Mutating an antibody Fv against an archaeal ABC transporter domain protein

The target is an archaeal protein annotated as containing an oligopeptide/dipeptide ABC transporter C-terminal domain. The antibody's site spans strand residues and neighbouring loops, mixing charged, aromatic and aliphatic side chains.

Target sequence: MNMLKCVEAGCDYEETLPGHCGRPMHIEGNALWCHMGPSCKMGNPEKPPTRAIPEHHGKPMEIA

Starting Fv: VH: QVQLVQSGAEVKKPGASVKVSCKAFGYTFTDYYIHWVRQAPGQGLEWVGWIFPKDGITRYAQKFQGRVTMTRDTSISTAYMELSRLRSDDTAVYYCARAEEGVPFSGFAYWGQGTMVTVSS VL: DIQMTQSPSSVSASVGDRVTIACQASQSVYDDLNWYQQRPGKAPQLLIYKASSLQSGVPSRFSGSGSGTDFTLTINSLQPEDFATYYCQQVFFTPRTFGGGTKLEIK

Folding the sequences together gives this model.
Amino acid sequence: MNMLKCVEAGCDYEETLPGHCGRPMHIEGNALWCHMGPSCKMGNPEKPPTRAIPEHHGKPMEIA
Amino acid sequence: QVQLVQSGAEVKKPGASVKVSCKAFGYTFTDYYIHWVRQAPGQGLEWVGWIFPKDGITRYAQKFQGRVTMTRDTSISTAYMELSRLRSDDTAVYYCARAEEGVPFSGFAYWGQGTMVTVSS
Amino acid sequence: DIQMTQSPSSVSASVGDRVTIACQASQSVYDDLNWYQQRPGKAPQLLIYKASSLQSGVPSRFSGSGSGTDFTLTINSLQPEDFATYYCQQVFFTPRTFGGGTKLEIK
């Protein structure tokens, strides 16, 4: 199971990668993306479904 | 019919730069991510990065960060990859490929023919 | 970077045989796994995407299975034109990474 980790030095906070459409989302660039892309119920070809990456200590987390 | 056509082979000396082009035909160039992948002689495939032609945003593999620049010219449906400070282990065939579905994490169904870049002293 | 380990590195088989090629990811890539065929001197060609979806125009003797970390490409009833090198590729993580390849030789 892939986890998000806080990027702050000395912090050990982790959480599970958020899901959408039945499985965990992609981290791509500065956002989470639904794995279904344009086929996602919430998306369209011109605005693919994305979410902000969860933050901890005021910074976007990264995959551990 | 979708086609990607790349520029011709290049021979370079260490320390030089090379710029490879990839011209797209048969589809709306700005709707799909273009990835660059290289293959050293007798070796496997290595991902270099992607560009989204609509906005020009890029993402590079960390090992190339600072040496690679991907650009595009939407008026001629052409993507470019420039690799600087070349060294002999940059000798490879460089491919452009289109990721499907308008996302950067899909299959690469269409590939250019490849551009051989040889770096030798 | 996520390592993709293919096995075997090469295999020799006869026309009509069933061949399987394994690919293992060092972390879960869910179903974000593609398979490519590369013939000598040619660009790779997409065979399978999303672990098990057959790309348009690819013969039905090719199939993919697996999820998470363990994946298999199967070629049923091997044909002479299947002589090539096969690569898996994960597309969940950046950088995208490919397996080291499996060279299929036809007896």
């Amino acid at each position: 199971m892939n986890m998000l980790k806080c990027v702050e030095a000395g912090c050990d906070y982790e959480e599970t990668l958020p899901g959408h459409c039945g499985r965990p989302m992609h981290i791509e660039g500065n956002a989470l993306w639904c794995h279904m892309g344009p086929s996602c119920k919430m998306g369209n070809p011109e605005k693919p479904p994305t979410r902000a990456i969860p933050e901890h200590h005021g910074k976007p987390m990264e995959i551990a | 019919q979708v086609q990607l056509v790349q520029s011709g082979a290049e021979v370079k000396k260490p320390g030089a730069s090379v710029k490879v082009s990839c011209k797209a035909f048969g589809y709306t160039f700005t709707d799909y991510y273009i990835h660059w992948v290289r293959q050293a002689p007798g070796q496997g495939l290595e991902w270099v990065g992607w560009i989204f032609p609509k906005d020009g945003i890029t993402r590079y593999a960390q090992k190339f960060q600072g040496r690679v620049t991907m650009t595009r010219d939407t008026s001629i449906s052409t993507a470019y990859m420039e690799l600087s400070r070349l060294r002999s282990d940059d000798t490879a065939v460089y491919y452009c490929a289109r990721a499907e579905e308008g996302v950067p994490f899909s299959g690469f169904a269409y590939w250019g023919q490849g551009t051989m870049v040889t770096v030798s002293s | 970077d996520i390592q993709m380990t293919q096995s075997p590195s090469s295999v020799s088989a006869s026309v009509g045989d069933r061949v399987t090629i394994a690919c293992q990811a060092s972390q879960s890539v869910y179903d974000d796994l593609n398979w490519y065929q590369q013939r000598p001197g040619k660009a790779p060609q997409l065979l399978i995407y999303k672990a098990s979806s057959l790309q348009s125009g690819v013969p039905s003797r090719f199939s993919g299975s697996g999820s998470g970390t363990d994946f298999t490409l199967t070629i049923n009833s091997l044909q002479p034109e299947d002589f090539a090198t096969y690569y898996c590729q994960q597309v969940f993580f950046t950088p995208r990474t490919f397996g080291g390849g499996t060279k299929l030789e036809i007896k």

All structures and binding outcomes here come from computation rather than experiment. Numbering is sequential along each chain, not by an antibody scheme. Antibody residues are marked heavy or light, and unmarked residues are the target's. Each mutant is compared with the baseline, the best design so far.

1. Heavy D31E and light Y30W. Heavy Asp31 has no steady target contact, while light Tyr30, in CDR-L1, hydrogen-bonds to Asn2 and lies against Asn2, Arg23 and Pro24. In this mutant, predicted binding is weaker than in the baseline. Heavy Glu31 still makes no lasting contact, and light Trp30 keeps all but the packing against Asn2. Their effects cannot be separated here, and neither is kept.

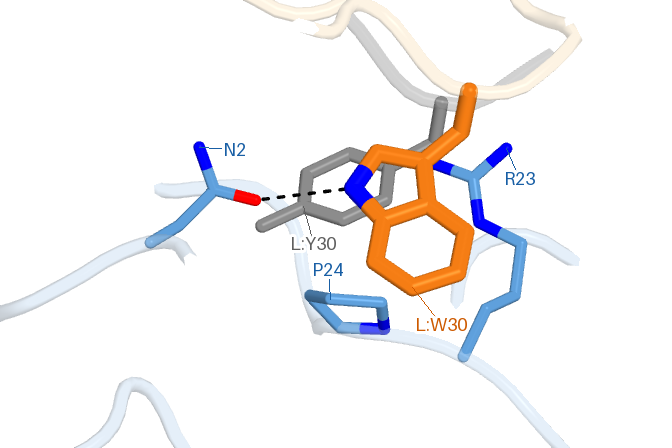
Light Y30W beside Asn2, Arg23 and Pro24, with the old side chain gray, the new one orange and target residues blue. These views use one predicted model apiece and draw its polar contacts as dashes; only those that persist from model to model count as bonds in the text.

2. Light Y30W and light D31N. Light Asp31, next to the tyrosine, forms a salt bridge with Arg23. Predicted binding goes down, and the baseline stands. Light Asn31 offers Arg23 only a hydrogen bond, and light Lys50 loses its hydrogen bonds to His35. Removing the charge may contribute, but that mutation is not tested alone.

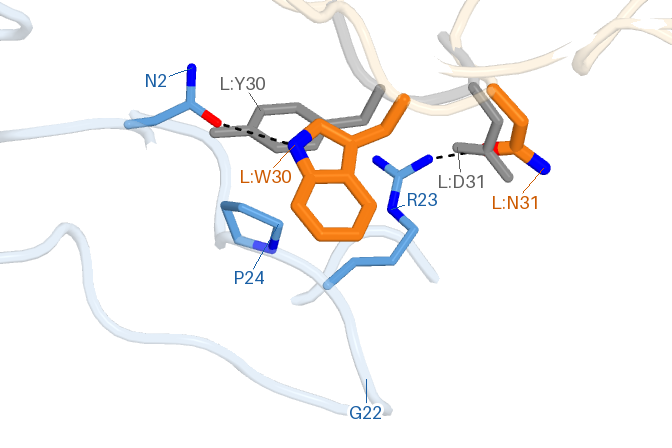
Light Y30W and D31N with target Asn2, Gly22, Arg23 and Pro24.

3. Light Y30W alone enlarges the ring that meets Asn2, Arg23 and Pro24. The predicted effect is detrimental, so the tyrosine stays. Tryptophan retains the Asn2 hydrogen bond, while light Phe92 leaves Ile63 for Asn2, Arg23 and Pro24. That rearrangement may be a poor trade in this background.

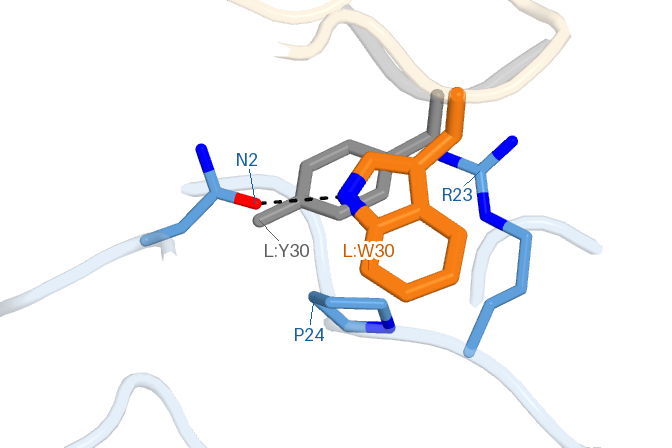
Light Y30W with target Asn2, Arg23 and Pro24.

4. Light R96A. Light Arg96, in CDR-L3, forms a salt bridge with Glu28. The mutant is predicted to bind far more weakly and is dropped. Alanine makes no steady contact, the antibody shifts on the target, and heavy Trp50 loses its own hydrogen bond to Glu28. The charge pair probably anchors the orientation.

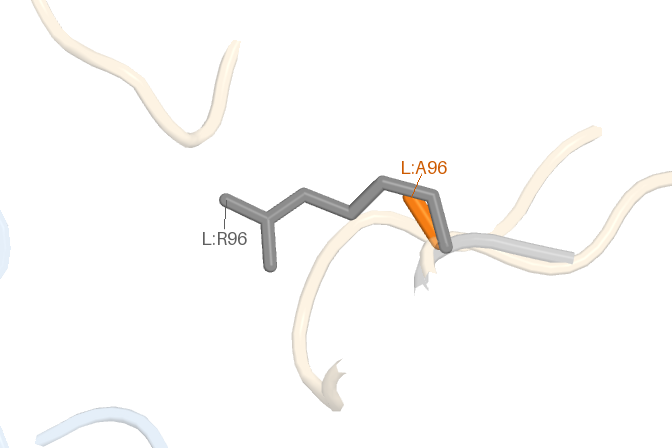
Light R96A, with the old binder laid onto the new pose.

5. Light Y30F and light F92Y. Light Tyr30 hydrogen-bonds to Asn2, and light Phe92, in CDR-L3, rests against Leu17, His26 and Ile63. Predicted binding falls sharply, and both are discarded. Light Phe30 lacks the hydrogen bond, and light Tyr92 keeps only His26. Removing one hydroxyl, or placing another among hydrophobic neighbours, could each be costly.

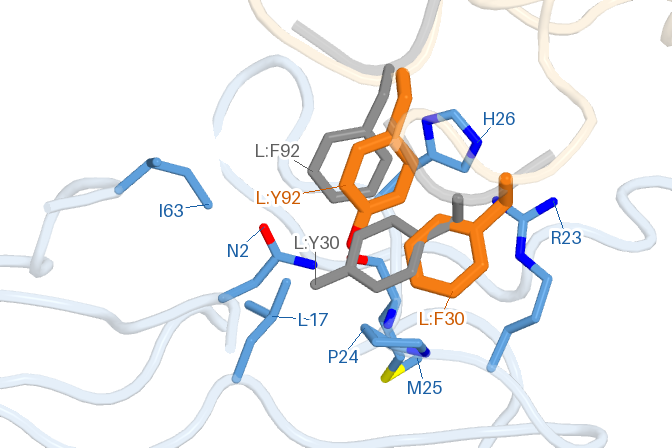
Light F92Y and Y30F with target residues including Asn2, Leu17, His26 and Ile63.

6. Heavy R59I. Heavy Arg59, in CDR-H2, lies against Gly29. The predicted effect is about neutral, so the baseline is unchanged. Isoleucine only grazes Gly29, which suggests that the arginine's length and charge bring little net benefit here.

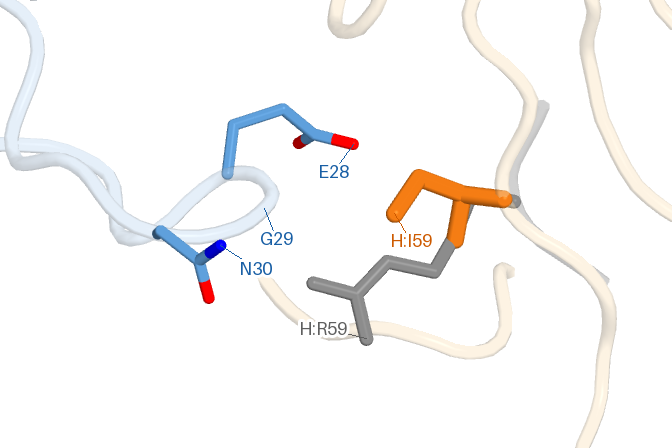
Heavy R59I with target Glu28, Gly29 and Asn30.

7. Heavy R59I and heavy V103F. Heavy Arg59 touches Gly29, and heavy Val103, in CDR-H3, touches Trp33. Predicted binding is stronger, and this mutant becomes the baseline. Heavy Phe103 spreads across Trp33, His35, Gly37 and Pro38, while heavy Ile59 meets Glu28. Since heavy R59I alone is about neutral, the ring's wider reach likely drives the gain, though the two may cooperate.

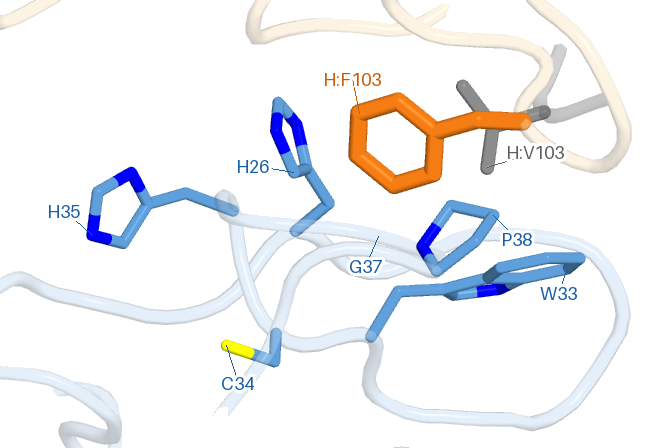
Heavy V103F with target residues including Trp33, His35, Gly37 and Pro38.

8. Heavy G102E. Heavy Gly102, in CDR-H3, just brushes Pro38. Predicted binding goes down, so glycine stays. Glutamate engages Pro38 no better, and the contacts do not explain the loss. The loop may need glycine's backbone freedom.

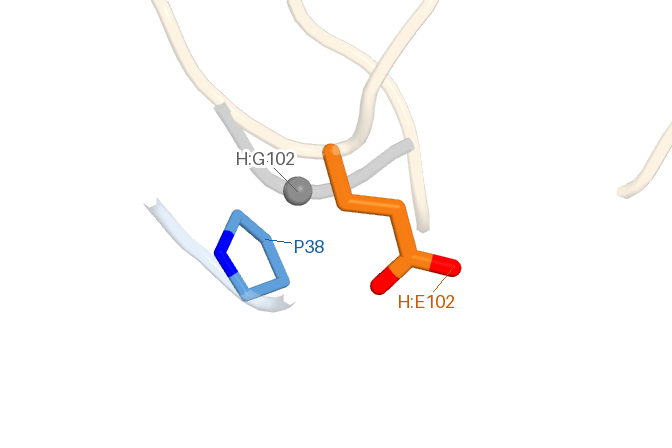
Heavy G102E with target Pro38.

9. Light F93I. Light Phe93, in CDR-L3, sits against Asn2 and Ile63. The predicted effect is favorable, and the mutation is carried forward. Light Ile93 holds Ile63 and exchanges Asn2 for Ile27. A branched aliphatic side chain plausibly fits these isoleucines better than a flat ring does.

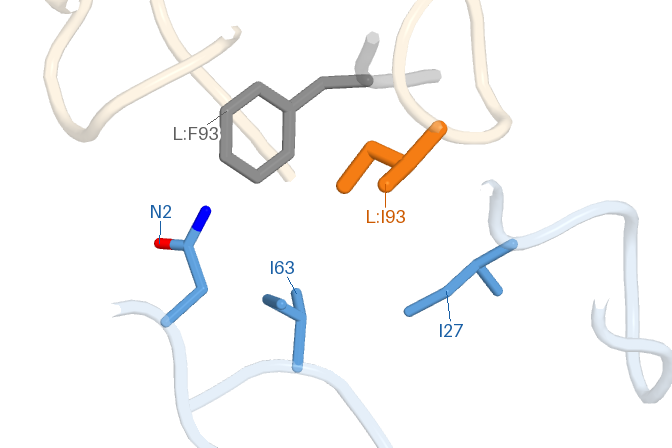
Light F93I with target Asn2, Ile27 and Ile63.

10. Light Y30W on the current baseline. Here light Tyr30 hydrogen-bonds to Asn2 and rests on Arg23 and Pro24. The mutant is predicted to bind more strongly and becomes the baseline. Tryptophan makes the same contacts, while light Phe92 gains Asn2 and Pro24, and light Gln27 gains Ile63. Unlike in mutant 3, light Phe92 has no Ile63 contact left to lose, which may explain the reversal.

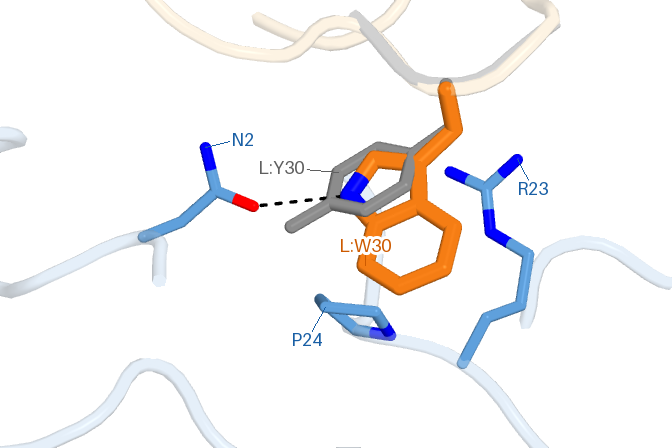
Light Y30W with target Asn2, Arg23 and Pro24.

11. Light T94V. Light Thr94, in CDR-L3, pairs backbone to backbone with Ile27, touches Glu28 and hydrogen-bonds to the Gly29 backbone. Predicted binding drops, so threonine stays. Valine keeps the Ile27 and Glu28 contacts but loses the Gly29 bond, and light Phe92 loses its backbone bond to Ile27. The side chains are similar in shape, so the hydroxyl is probably what matters.

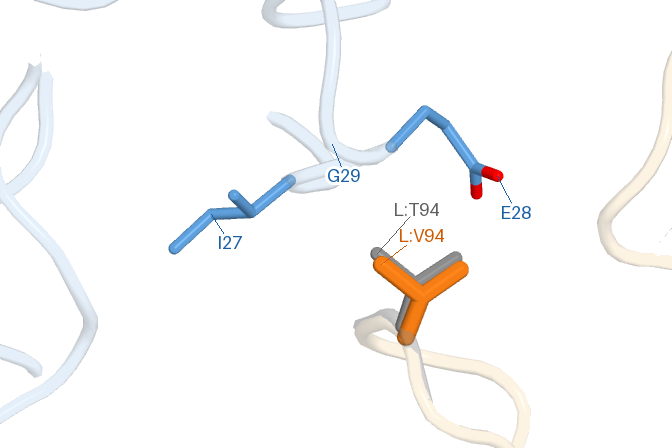
Light T94V with target Ile27, Glu28 and Gly29.

12. Light F92W. Light Phe92 now nestles among Asn2, Leu17, Arg23, Pro24 and His26, and its backbone hydrogen-bonds to His26 and Ile27. The predicted effect is strongly detrimental, and the mutation is dropped. Tryptophan gains Met25 but loses Asn2, Arg23 and the Ile27 bond, and light Val91 loses its backbone bond to His26. The larger ring may push the loop off the target strand.

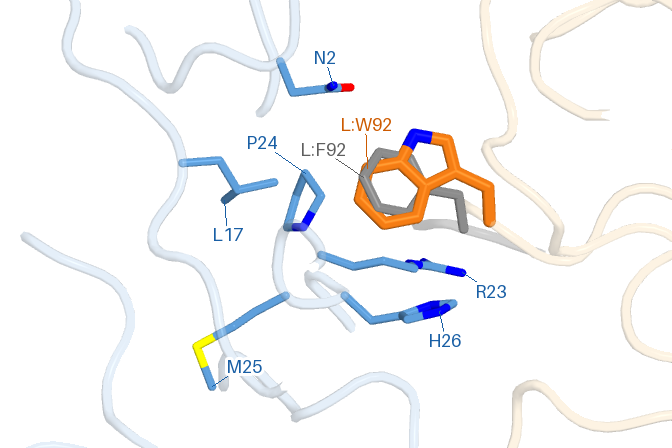
Light F92W with target Asn2, Leu17, Arg23, Pro24, Met25 and His26.

13. Heavy F103S. Heavy Phe103 covers Trp33, Gly37 and Pro38. Predicted binding is weaker than in the baseline, which stands. Serine makes no lasting contact, and light Asp32 also lets go of His26. As with valine earlier, a smaller side chain seems unable to span this patch.

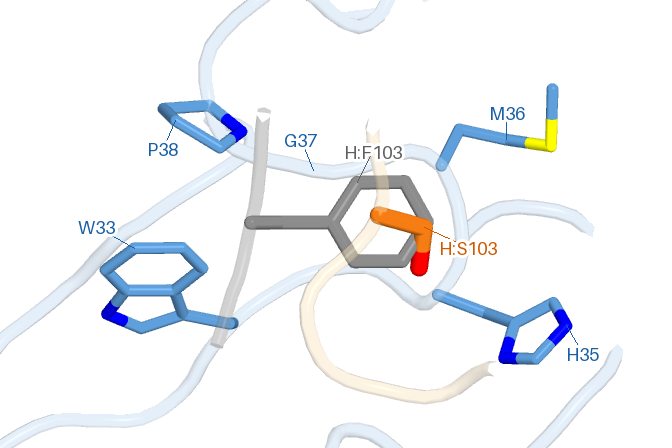
Heavy F103S with target Trp33, His35, Met36, Gly37 and Pro38.

14. Heavy I59R restores the starting residue where heavy Ile59 touches Gly29. Predicted binding falls steeply, so isoleucine stays. Arginine also touches Gly29, and the contacts offer no clear explanation. Set beside mutant 6, this suggests that the position's preference depends on the other mutations.

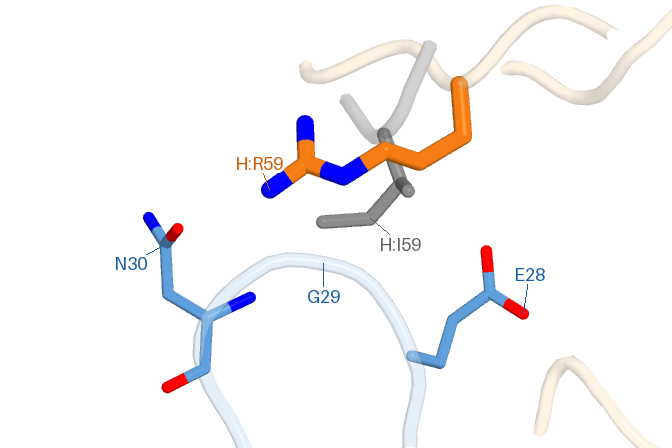
Heavy I59R with target Glu28, Gly29 and Asn30.

15. Light W30D. Light Trp30 hydrogen-bonds to Asn2 and covers Arg23 and Pro24. The predicted effect is very unfavorable, and tryptophan is retained. Aspartate keeps Pro24 and forms a salt bridge with Arg23, but the Asn2 bond goes, as does the bridge from light Asp32 to Arg23. The new charge apparently displaces an existing partner while giving up the ring's surface.

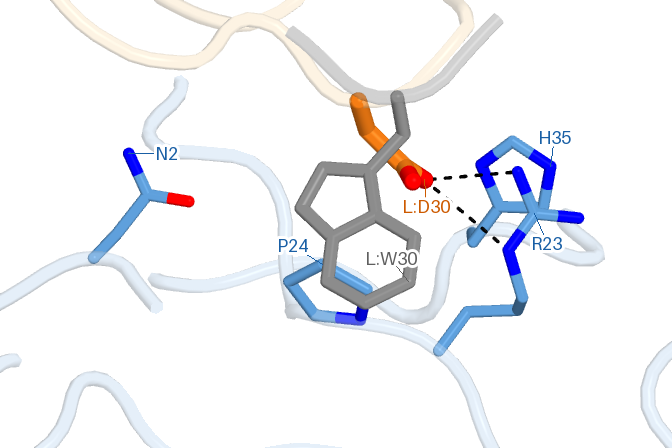
Light W30D with target Asn2, Arg23, Pro24 and His35.

16. Heavy P104I. Heavy Pro104, in CDR-H3, lies against Glu28 and Trp33. The mutant is predicted to bind far more weakly and is not kept. Isoleucine touches the same residues, although heavy Phe105 loses His35. Proline's rigid backbone may hold the loop in a shape that positions its neighbours.

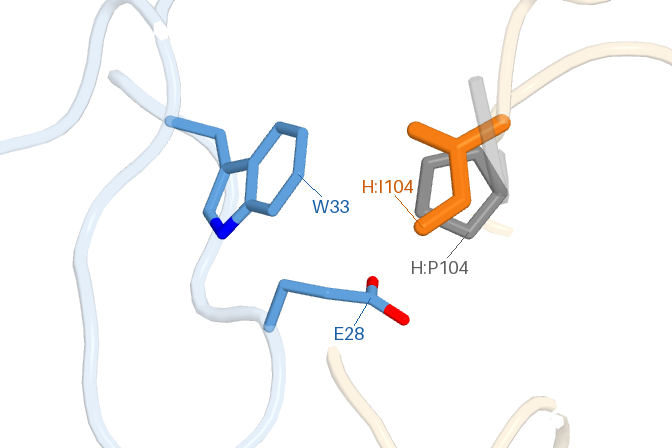
Heavy P104I with target Glu28 and Trp33.

17. Heavy P104V and light I93Y. Heavy Pro104 meets Glu28 and Trp33, and light Ile93 meets Ile27 and Ile63. Predicted binding drops sharply, and neither is kept. Heavy Val104 loses Glu28, light Tyr93 loses Ile27, and heavy Phe103 comes off Gly37 and Pro38. Earlier mutants make either mutation a plausible cause, but their shares are unknown.

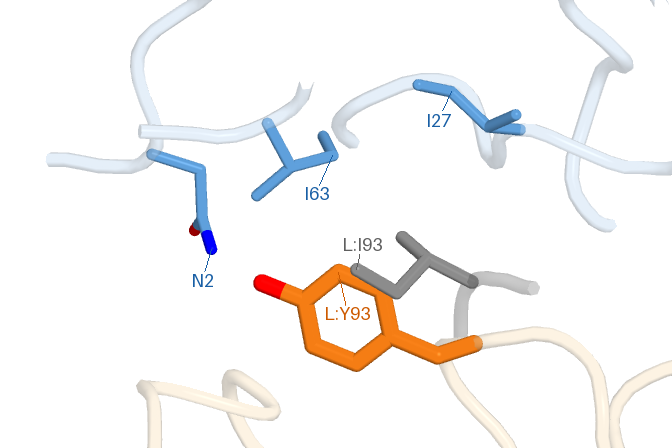
Light I93Y with target Asn2, Ile27 and Ile63.

The best design is mutant 10, which carries heavy R59I, heavy V103F, light Y30W and light F93I. Its modelled interface is confident, and it is predicted to bind far better than the start.

Final Fv: VH: QVQLVQSGAEVKKPGASVKVSCKAFGYTFTDYYIHWVRQAPGQGLEWVGWIFPKDGITIYAQKFQGRVTMTRDTSISTAYMELSRLRSDDTAVYYCARAEEGFPFSGFAYWGQGTMVTVSS VL: DIQMTQSPSSVSASVGDRVTIACQASQSVWDDLNWYQQRPGKAPQLLIYKASSLQSGVPSRFSGSGSGTDFTLTINSLQPEDFATYYCQQVFITPRTFGGGTKLEIK

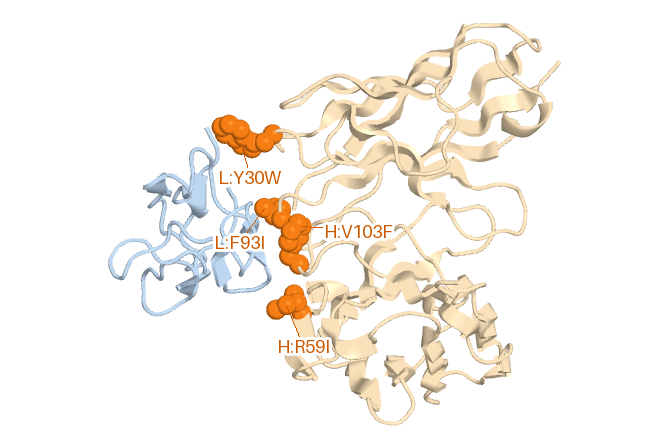
The final complex, with the target pale blue, the binder pale orange and side chains that differ from the start as orange spheres.

The predictions favor a binder that lays CDR-L3 along the His26 to Glu28 strand, with phenylalanine at light 92, a branched aliphatic residue at light 93 and threonine's hydroxyl at light 94. They also favor paired charges: light Arg96 for Glu28, and light Asp31 and light Asp32 for Arg23. Around Trp33, the preference is for an aromatic ring at heavy 103 followed by proline at heavy 104. Light 30 does best with an aromatic side chain that can hydrogen-bond to Asn2. Tryptophan there and isoleucine at heavy 59 show their advantage only alongside other mutations, so a substitution can be worth retesting once the background changes.

The predictions argue against removing the Glu28 salt bridge, enlarging light 92, putting an acid at light 30 or heavy 102, shrinking heavy 103, or replacing heavy Pro104.